The binder, an antibody Fv, covers a surface made of helices, strands and the loops between them, where acidic and basic side chains lie among hydrophobic ones. This surface belongs to UPF0250 protein HKO88_09215 from a Xanthomonadales bacterium, and the sequence shown may be one domain of that protein.

Target: MASVNPPKNTQNEQETLFEFPCKFPVKAMGRDEKSLEALVTGIVLRHAELWMDEPVTTIPSSSGTYLSVTVTIEATSKPQLDRIYQDLTDCEQVLIAL

Starting design: VH: QVQLVQSGAEVKKPGASVKLSCKASGYTFTSNYVNWVRQAPGQGLEWIGRISMKLGLTSYAQKFQGRATLTADESTSTAYMELSSLRSEDTAVYFCARASSGDDEGLTGYWGQGTLVTVSS VL: DIQMTQSPSSLSASVGDRVTITCRASQSVRALLNWYQQKPGKAPKLLIYAASFLASGVPSRFSGSGSGTDFTLTISSLQPEDFATYYCQQLDSDARTFGQGTKVEIK

Computed backbone of the complex, before any changes:
Amino acid sequence: MASVNPPKNTQNEQETLFEFPCKFPVKAMGRDEKSLEALVTGIVLRHAELWMDEPVTTIPSSSGTYLSVTVTIEATSKPQLDRIYQDLTDCEQVLIAL
Amino acid sequence: QVQLVQSGAEVKKPGASVKLSCKASGYTFTSNYVNWVRQAPGQGLEWIGRISMKLGLTSYAQKFQGRATLTADESTSTAYMELSSLRSEDTAVYFCARASSGDDEGLTGYWGQGTLVTVSS
Amino acid sequence: DIQMTQSPSSLSASVGDRVTITCRASQSVRALLNWYQQKPGKAPKLLIYAASFLASGVPSRFSGSGSGTDFTLTISSLQPEDFATYYCQQLDSDARTFGQGTKVEIK
């Protein structure tokens, strides 16, 4: 019995791995600047509501050069996440969005 | 268009309970929080609590712990708020407000019309 | 729960005035603060979210600033439609408490 090994669209596999709604930690990294936490928070909240009791957190990198801001949301769809990451990517102060 | 349609005005006696409803209409929504806010005559806004429509997760202001109960029926897109042991100071307009996710509508920008609850002997 | 205190409770102003309203939290709420406008008999309308971000469709004469415990809403040039009551609301932690409101009245 030969089994068919169907090719899978990478985006479809990624979409089927997310069971919405879900708890989703949006993380953005940038240089240690006073406004980074507020900026990342505002960008994320434009498109999403905070996951129930999860605080927004900001943690310095081990070297102290960067800050990592985590905003945990109720993610409702892949298009929602795509909009969030696009806006973070467009933000000059954000060096990496994860 | 998203609309939040709330149940009609209620007149209650002290000690009774009231259960208010808030039905979303329009396009189908994914899981979203519904907030409940009240406003006594001539007073400011007072947050009561919120519920996730799909997951049933709730949080309450301390003042309402034990008296308010938020529930949701995802199949009818209806959120409910029950307030027990009513007192005259519970007389207020009760609003539901949707803090939805997604595009620009992820903000708390949709409010129901409000339901007047009058508590009098 | 986090207590939110607005100042002033009311003010009188003329069209064209710059109006400043403050909101103080009893503990840090980071940038998790919204501003609302409410006219009599109406539901509140979101103006500012995350302390400083303008909600869609809100005129640019409105601005917000602050983080931590101290926040400010500014109307740079008051218009006739801006006479209303303004509320802050914190969204940090479990409870999402409102300030007591600031009524902006025509002089």
């Amino acid at each position: 019995m030969a089994s068919v090994n169907p090719p899978k669209n990478t985006q479809n596999e990624q979409e089927t791995l997310f069971e919405f709604p879900c708890k989703f930690p949006v993380k953005a990294m940038g240089r240690d600047e006073k406004s980074l936490e507020a900026l990342v928070t505002g960008i994320v909240l434009r498109h999403a509501e905070l996951w129930m009791d999860e605080p927004v957190t900001t943690i310095p990198s081990s070297s102290g050069t960067y800050l990592s801001v985590t905003v945990t949301i109720e993610a409702t769809s892949k298009p929602q996440l795509d909009r969030i990451y696009q806006d973070l990517t467009d933000c000059e102060q954000v060096l990496i969005a994860l | 268009q998203v609309q939040l349609v709330q149940s009609g005005a209620e007149v209650k006696k002290p000690g009774a309970s009231v259960k208010l409803s808030c039905k979303a209409s329009g396009y189908t929504f994914t899981s979203n929080y519904v907030n409940w806010v009240r406003q006594a005559p001539g007073q400011g806004l007072e947050w009561i609590g919120r519920i996730s429509m799909k997951l049933g997760l709730t949080s309450y202001a301390q003042k309402f712990q034990g008296r308010a109960t938020l529930t949701a029926d995802e199949s009818t897109s209806t959120a409910y708020m029950e307030l027990s042991s009513l007192r005259s100071e519970d007389t207020a307009v009760y609003f539901c407000a949707r803090a939805s996710s997604g595009d620009d509508e992820g903000l708390t920008g949709y409010w129901g019309q409000g339901t007047l609850v009058t508590v009098s002997s | 729960d986090i207590q939110m205190t607005q100042s002033p409770s009311s003010l009188s102003a003329s069209v064209g005035d710059r109006v400043t309203i403050t909101c103080r939290a009893s503990q840090s709420v980071r940038a998790l603060l919204n501003w609302y406008q409410q006219k009599p008999g109406k539901a509140p309308k979101l103006l500012i979210y995350a302390a400083s971000f303008l909600a869609s469709g809100v005129p640019s004469r409105f601005s917000g600033s602050g983080s931590g415990t101290d926040f400010t809403l500014t109307i740079s040039s008051l218009q006739p439609e801006d006479f209303a009551t303004y509320y802050c609301q914190q969204l940090d932690s479990d409870a999402r408490t409102f300030g007591q409101g600031t009524k902006v009245e025509i002089k």

Every structure here, and every verdict on whether a mutation helps, harms or preserves binding, comes from computation rather than measurement. Numbering runs sequentially along each chain and follows no antibody scheme. Binder residues carry VH or VL, and the others are the target's. Each step is compared with the working design, the best so far, which at first is the starting design.

## Step 1: VH Ser52Leu

What happens when a small polar residue in CDR-H2 turns hydrophobic, as in VH Ser52Leu? The mutation is predicted to weaken binding. The serine only grazes the target's Glu74, and the leucine variant cannot be placed reliably on the target. A larger, nonpolar side chain may sit poorly beside that carboxylate. The serine stays.

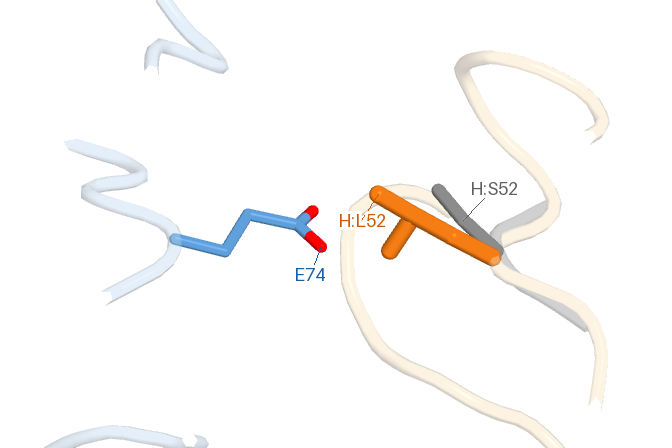
VH Ser52Leu near Glu74, overlaid on the working design's pose, with the old side chain gray, the new one orange and target residues blue. Here and below, any dashes link polar atoms that lie close in one sampled model; the description keeps to bonds found in a majority of the models.

## Step 2: VL Leu32Asn and Asp94Ser

How does the design respond to VL Leu32Asn together with VL Asp94Ser? Predicted binding is greatly reduced. VL Leu32 rests against the target's Leu50 and Val56, while VL Asp94 lies near the like charge of Asp53. The variant's pose is uncertain. Losing hydrophobic contact may outweigh any relief from repulsion, but the two effects cannot be separated, and neither mutation is kept.

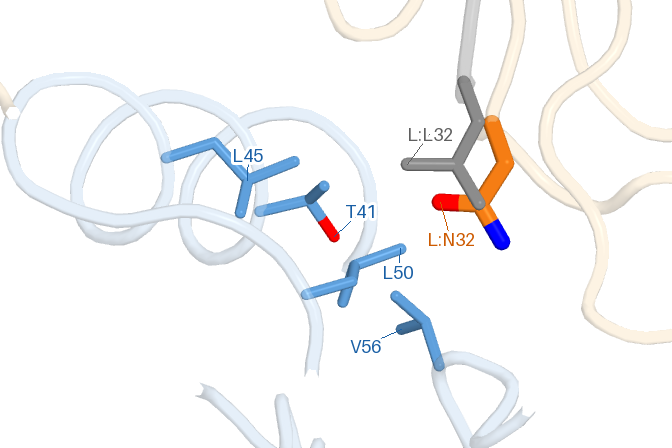
VL Leu32Asn with target Thr41, Leu45, Leu50 and Val56.

## Step 3: VH Asp103Tyr

What does an aromatic ring do in CDR-H3, through VH Asp103Tyr? It is computed to be strongly unfavorable. The aspartate lies against the target's Arg83, and no dependable arrangement emerges with tyrosine. Negative charge plausibly suits this basic neighbor, so the working design retains it.

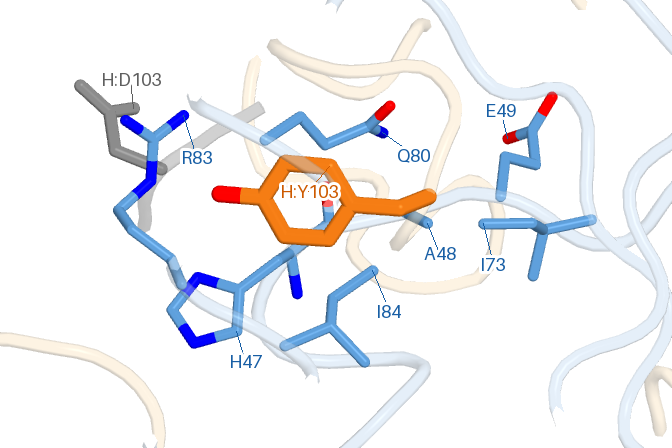
VH Asp103Tyr, overlaid on the working design's pose, near target His47, Gln80 and Arg83.

## Step 4: VL Phe53Ile

Does swapping one hydrophobic shape for another, VL Phe53Ile, matter? Predicted binding is reduced. The CDR-L2 phenylalanine lies on Leu39 and Gly42 of a target helix, whereas the isoleucine's contacts remain unresolved. Glycine leaves a flat patch on a helix, which a ring probably covers better than a branched chain. The mutation is dropped.

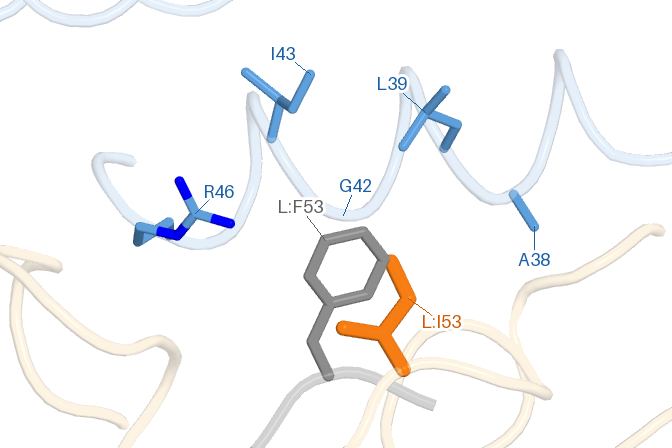
VL Phe53Ile with target Ala38, Leu39, Gly42 and Ile43.

## Step 5: VH Gly102Asp and VL Arg30Gln

What follows from combining VH Gly102Asp with VL Arg30Gln? The pair is predicted to weaken binding sharply. VH Gly102 just brushes the target's His47 and Arg83. VL Arg30 does more: it forms a salt bridge with Glu37, hydrogen-bonds to the Val56 backbone and packs against both residues. The variant has no trustworthy pose, and this step alone cannot divide the blame. Both mutations are discarded.

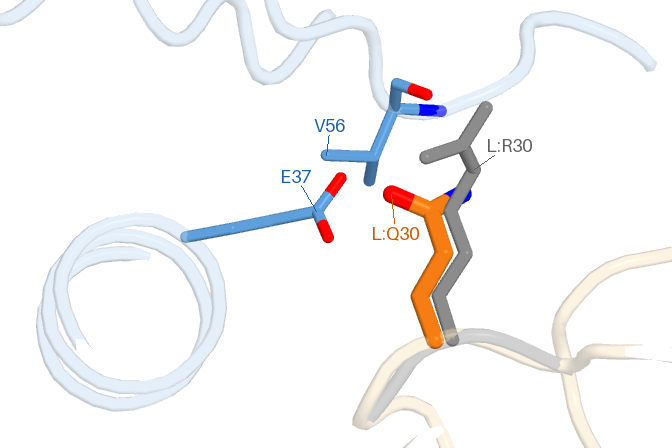
VL Arg30Gln, overlaid on the working design's pose, with target Glu37 and Val56.

## Step 6: VH Ser52Lys and Ala99Leu

What if two small residues grow at once, with VH Ser52Lys and VH Ala99Leu? Predicted binding falls steeply. The serine is at the edge of the target's Glu74, and the alanine sits against Glu49. Lysine could in principle pair with a glutamate, but the model settles on no clear complex. Crowding at either site is possible, and both small residues remain.

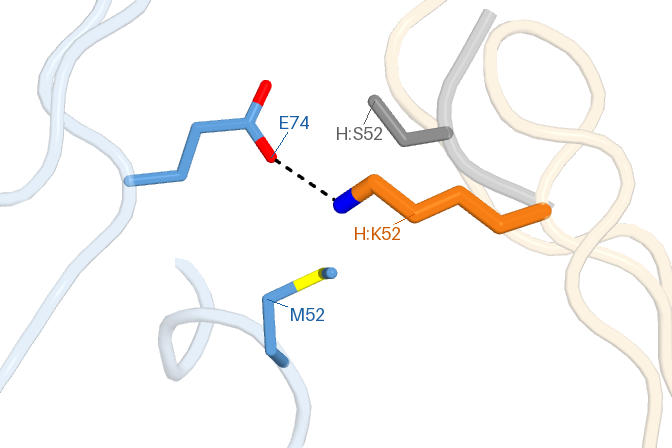
VH Ser52Lys with target Met52 and Glu74.

## Step 7: VL Arg30Ile

How does a hydrophobic side chain fare in CDR-L1, with VL Arg30Ile? The change is computed to be highly unfavorable. Isoleucine can offer neither the arginine's salt bridge to the target's Glu37 nor its side-chain hydrogen bonding. With the new pose in doubt, losing those interactions is a likely explanation, and the arginine stays.

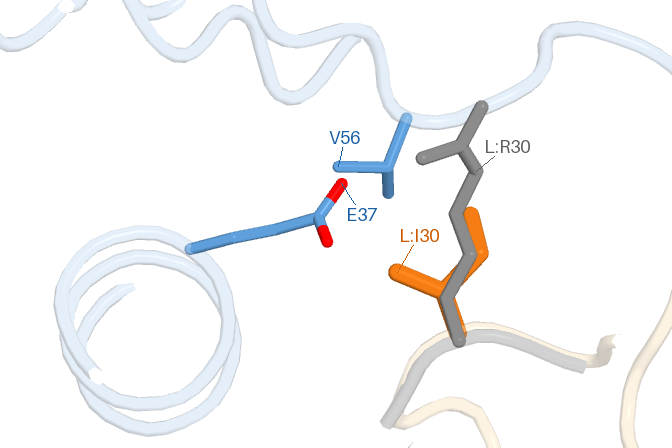
VL Arg30Ile, overlaid on the working design's pose, beside target Glu37 and Val56.

## Step 8: VH Asn32Arg

What comes of placing a positive charge near the target's Glu74, by VH Asn32Arg? Predicted binding is much reduced. The asparagine makes only slight contact with Glu74, and the arginine variant is not placed with any certainty. That slight contact does not explain so large a loss, though arginine may be too long here. It is not adopted.

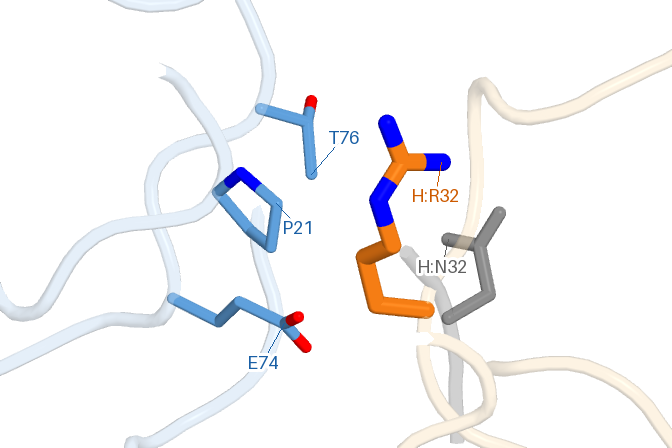
VH Asn32Arg with target Pro21, Glu74 and Thr76.

## Step 9: VH Leu55Tyr and Asp104Glu

Where do VH Leu55Tyr and VH Asp104Glu take the design? Together they are predicted to weaken binding substantially. VH Leu55 nestles against the target's Pro21 and Trp51, while VH Asp104 has no lasting contact. The variant's geometry is unreliable. A ring may fit the leucine's site badly, but the glutamate could also disturb CDR-H3, and both are set aside.

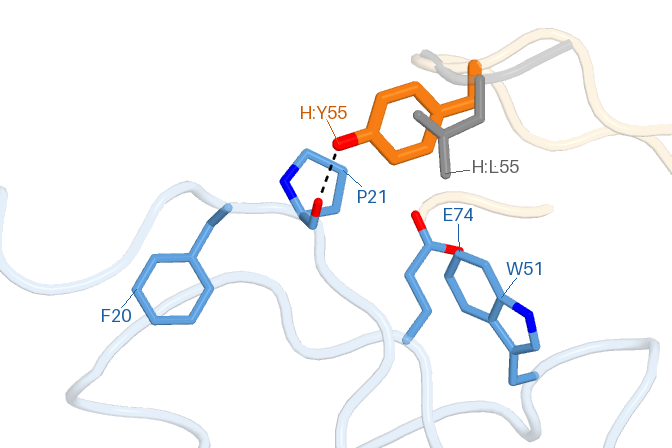
VH Leu55Tyr with target Phe20, Pro21, Trp51 and Glu74.

## Step 10: VL Arg30Gln

What does VL Arg30Gln do on its own? It greatly reduces predicted binding and leaves the pose uncertain. Glutamine can donate hydrogen bonds, but like isoleucine it is shorter than arginine and uncharged, which suggests that reach and charge toward the target's Glu37 matter. This mutation could account for the loss in step 5, so the effect of VH Gly102Asp remains unknown. The working design is unchanged.

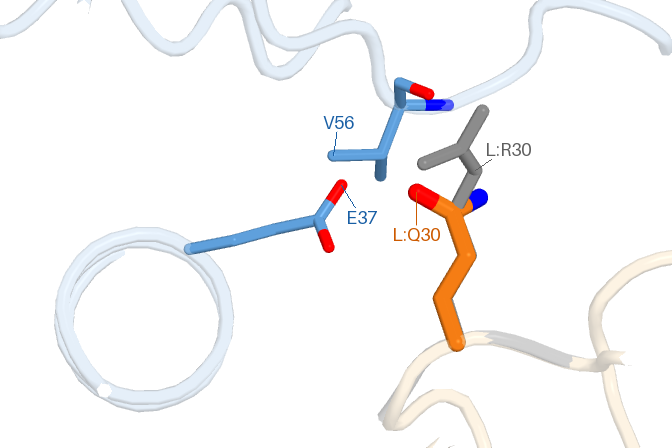
VL Arg30Gln alone, overlaid on the working design's pose, with target Glu37 and Val56.

## Step 11: VH Asp103Thr

How is a small, neutral residue received in VH Asp103Thr? It is computed to be very unfavorable. The aspartate's contact with the target's Arg83 gives way to a complex that cannot be modelled with confidence. Since both bulky tyrosine and compact threonine fare badly, the missing charge is a better explanation than size. Aspartate is retained.

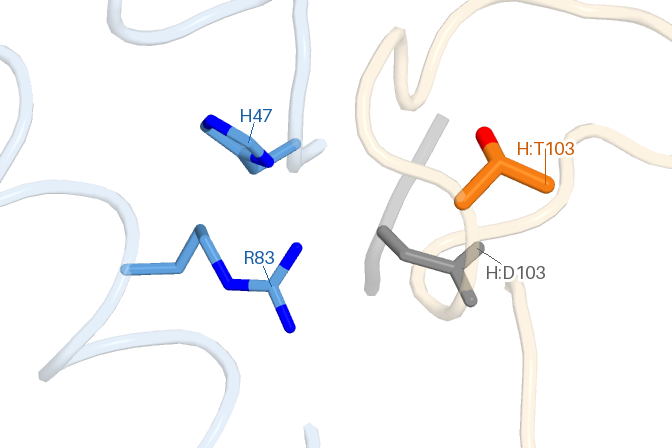
VH Asp103Thr with target His47 and Arg83.

## Step 12: VL Phe53Val

What is the effect of a shorter hydrophobe, VL Phe53Val? Predicted binding drops markedly. The phenylalanine spans the target's Leu39 and Gly42, and valine yields no firm placement. Valine is smaller than isoleucine and costs more, consistent with a need for broad coverage of the helix. The ring stays.

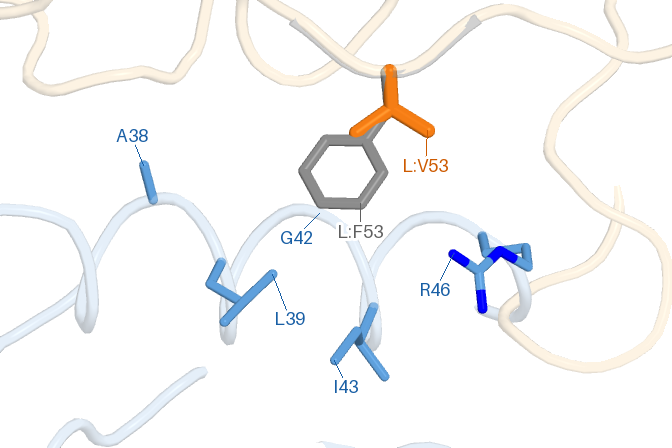
VL Phe53Val, overlaid on the working design's pose, near target Leu39 and Gly42.

## Step 13: VH Leu55Phe and VL Arg96Tyr

What about an aromatic residue on each chain, VH Leu55Phe and VL Arg96Tyr? The combination is predicted to weaken binding severely. It alters the side chain resting on the target's Pro21 and Trp51 and removes a salt bridge to Glu49, leaving the pose unresolved. Both rings tried at VH position 55 come with a second mutation, so neither can be blamed alone. The pair is rejected.

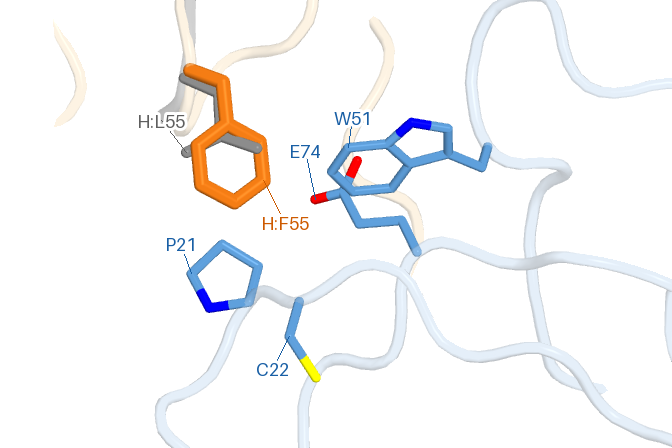
VH Leu55Phe, overlaid on the working design's pose, with target Pro21 and Trp51.

## Step 14: VH Arg50Trp

How does trading charge for a broad ring, VH Arg50Trp, turn out? Predicted binding is heavily reduced. The arginine pairs with the target's Glu49 and lies along Met52, and no credible pose is found with tryptophan. The ring might suit methionine, but it cannot balance the acid and may be too wide. The arginine remains.

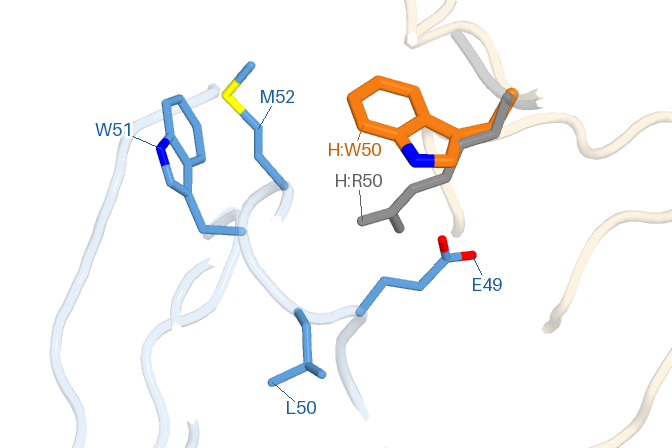
VH Arg50Trp with target Glu49, Leu50, Trp51 and Met52.

## Step 15: VH Tyr33Gln

What happens when a CDR-H1 ring becomes a flexible amide, in VH Tyr33Gln? The mutation is predicted to strengthen binding greatly. Tyrosine packs against the target's Glu49, Met52 and Glu74 and hydrogen-bonds to the Met52 backbone. Glutamine still touches Glu49 and Met52, but its hydrogen bonds go to the Leu50 backbone and to Glu74. Next door, VH Asn32 now packs against Glu74.

A slimmer side chain that bonds to two partners seems to suit this polar spot better than a ring. This variant becomes the working design.

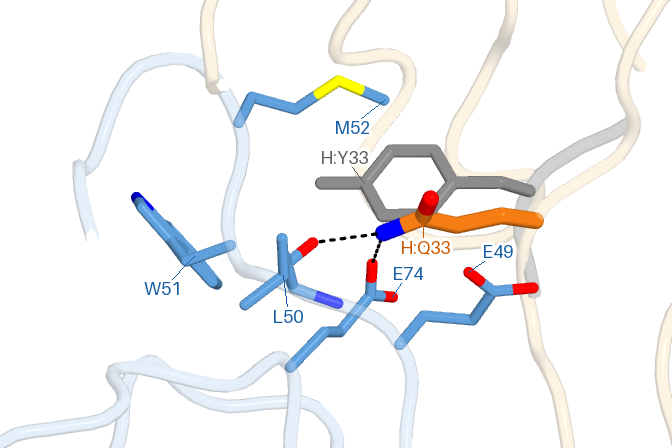
VH Tyr33Gln with target Glu49, Leu50, Met52 and Glu74.

## Step 16: VL Ala31Tyr and Asp92Tyr

What do two tyrosines, VL Ala31Tyr and VL Asp92Tyr, do to the working design? Predicted binding is improved. VL Ala31 touches only the target's Ala38, whereas the tyrosine covers Glu37 and Ala38 and hydrogen-bonds to the Lys34 backbone. VL Asp92 has no stable contact, and its replacement just reaches Pro55. VL Leu32 also gains contact with Pro55, while VH Asn32 loses its packing against Glu74.

The contacts point toward VL Tyr31, but neither mutation is tried alone, so the credit belongs to the pair. Both are carried forward.

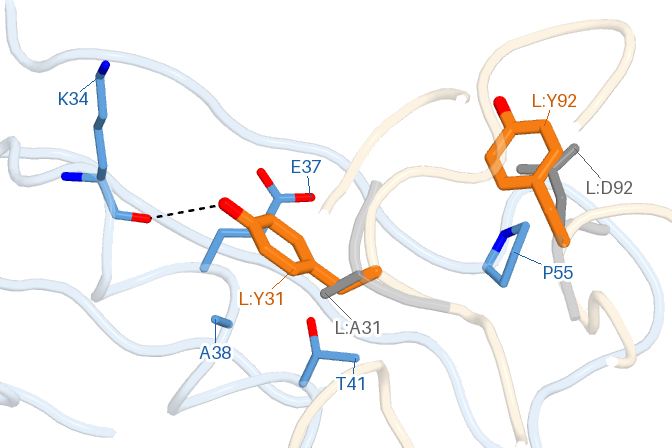
VL Ala31Tyr and Asp92Tyr with target Lys34, Glu37, Ala38 and Pro55.

## Step 17: VL Phe53Tyr

What does an added hydroxyl, VL Phe53Tyr, change? Predicted binding is essentially unchanged. The ring still lies on the target's Gly42, exchanging contact with Leu39 for a hydrogen bond to the Ala38 backbone, and VL Tyr92 settles against Pro55. These changes appear to cancel. Together with the isoleucine and valine results, this suggests that the ring is what counts. The working design keeps phenylalanine.

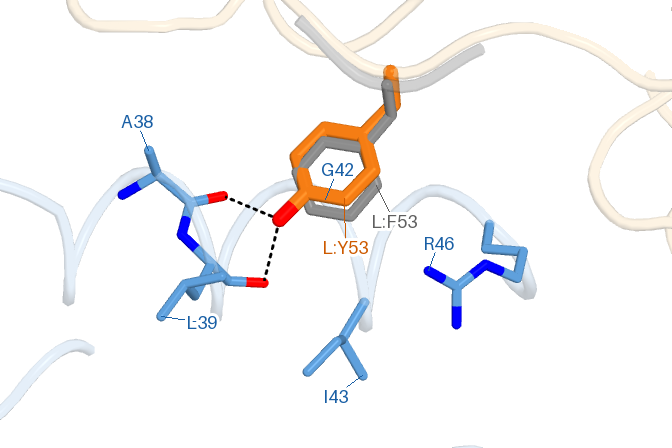
VL Phe53Tyr with target Ala38, Leu39 and Gly42.

## The resulting design

The best design overall comes from step 16 and carries VH Tyr33Gln, VL Ala31Tyr and VL Asp92Tyr. Its predicted binding is far stronger than the starting design's, and its interface is modelled with confidence.

Final design: VH: QVQLVQSGAEVKKPGASVKLSCKASGYTFTSNQVNWVRQAPGQGLEWIGRISMKLGLTSYAQKFQGRATLTADESTSTAYMELSSLRSEDTAVYFCARASSGDDEGLTGYWGQGTLVTVSS VL: DIQMTQSPSSLSASVGDRVTITCRASQSVRYLLNWYQQKPGKAPKLLIYAASFLASGVPSRFSGSGSGTDFTLTISSLQPEDFATYYCQQLYSDARTFGQGTKVEIK

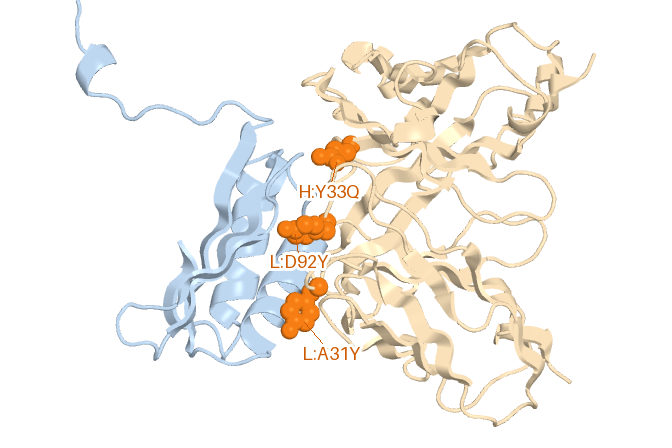
The whole final complex, with the target pale blue, the binder pale orange and side chains that differ from the start as orange spheres.

## What the target wants

The predictions favor opposite charges at three sites: VL Arg30 at the target's Glu37, VL Arg96 at Glu49 and VH Asp103 at Arg83. Each forms a salt bridge in the final model, though VL Arg96 is never changed alone. Around Glu49, Leu50 and Glu74, they favor hydrogen-bonding side chains, notably VH Gln33, with VH Asn32 and Ser52 alongside. VH Arg50 belongs here too, bonding in the final model to the Leu50 backbone and lying against Met52.

On the helix, the predictions favor an aromatic ring at VL position 53 over Gly42, and VL Tyr31 over Glu37 and Ala38, the latter as tried with VL Tyr92. Leucines cover the hydrophobic patches: VL Leu32 on Leu50, Pro55 and Val56, and VH Leu55 and Leu57 around Trp51. The computed results argue against neutralizing VL Arg30 or VH Asp103, putting tryptophan at VH position 50, enlarging VH Asn32 or Ser52, or replacing the VL Phe53 ring with a branched side chain.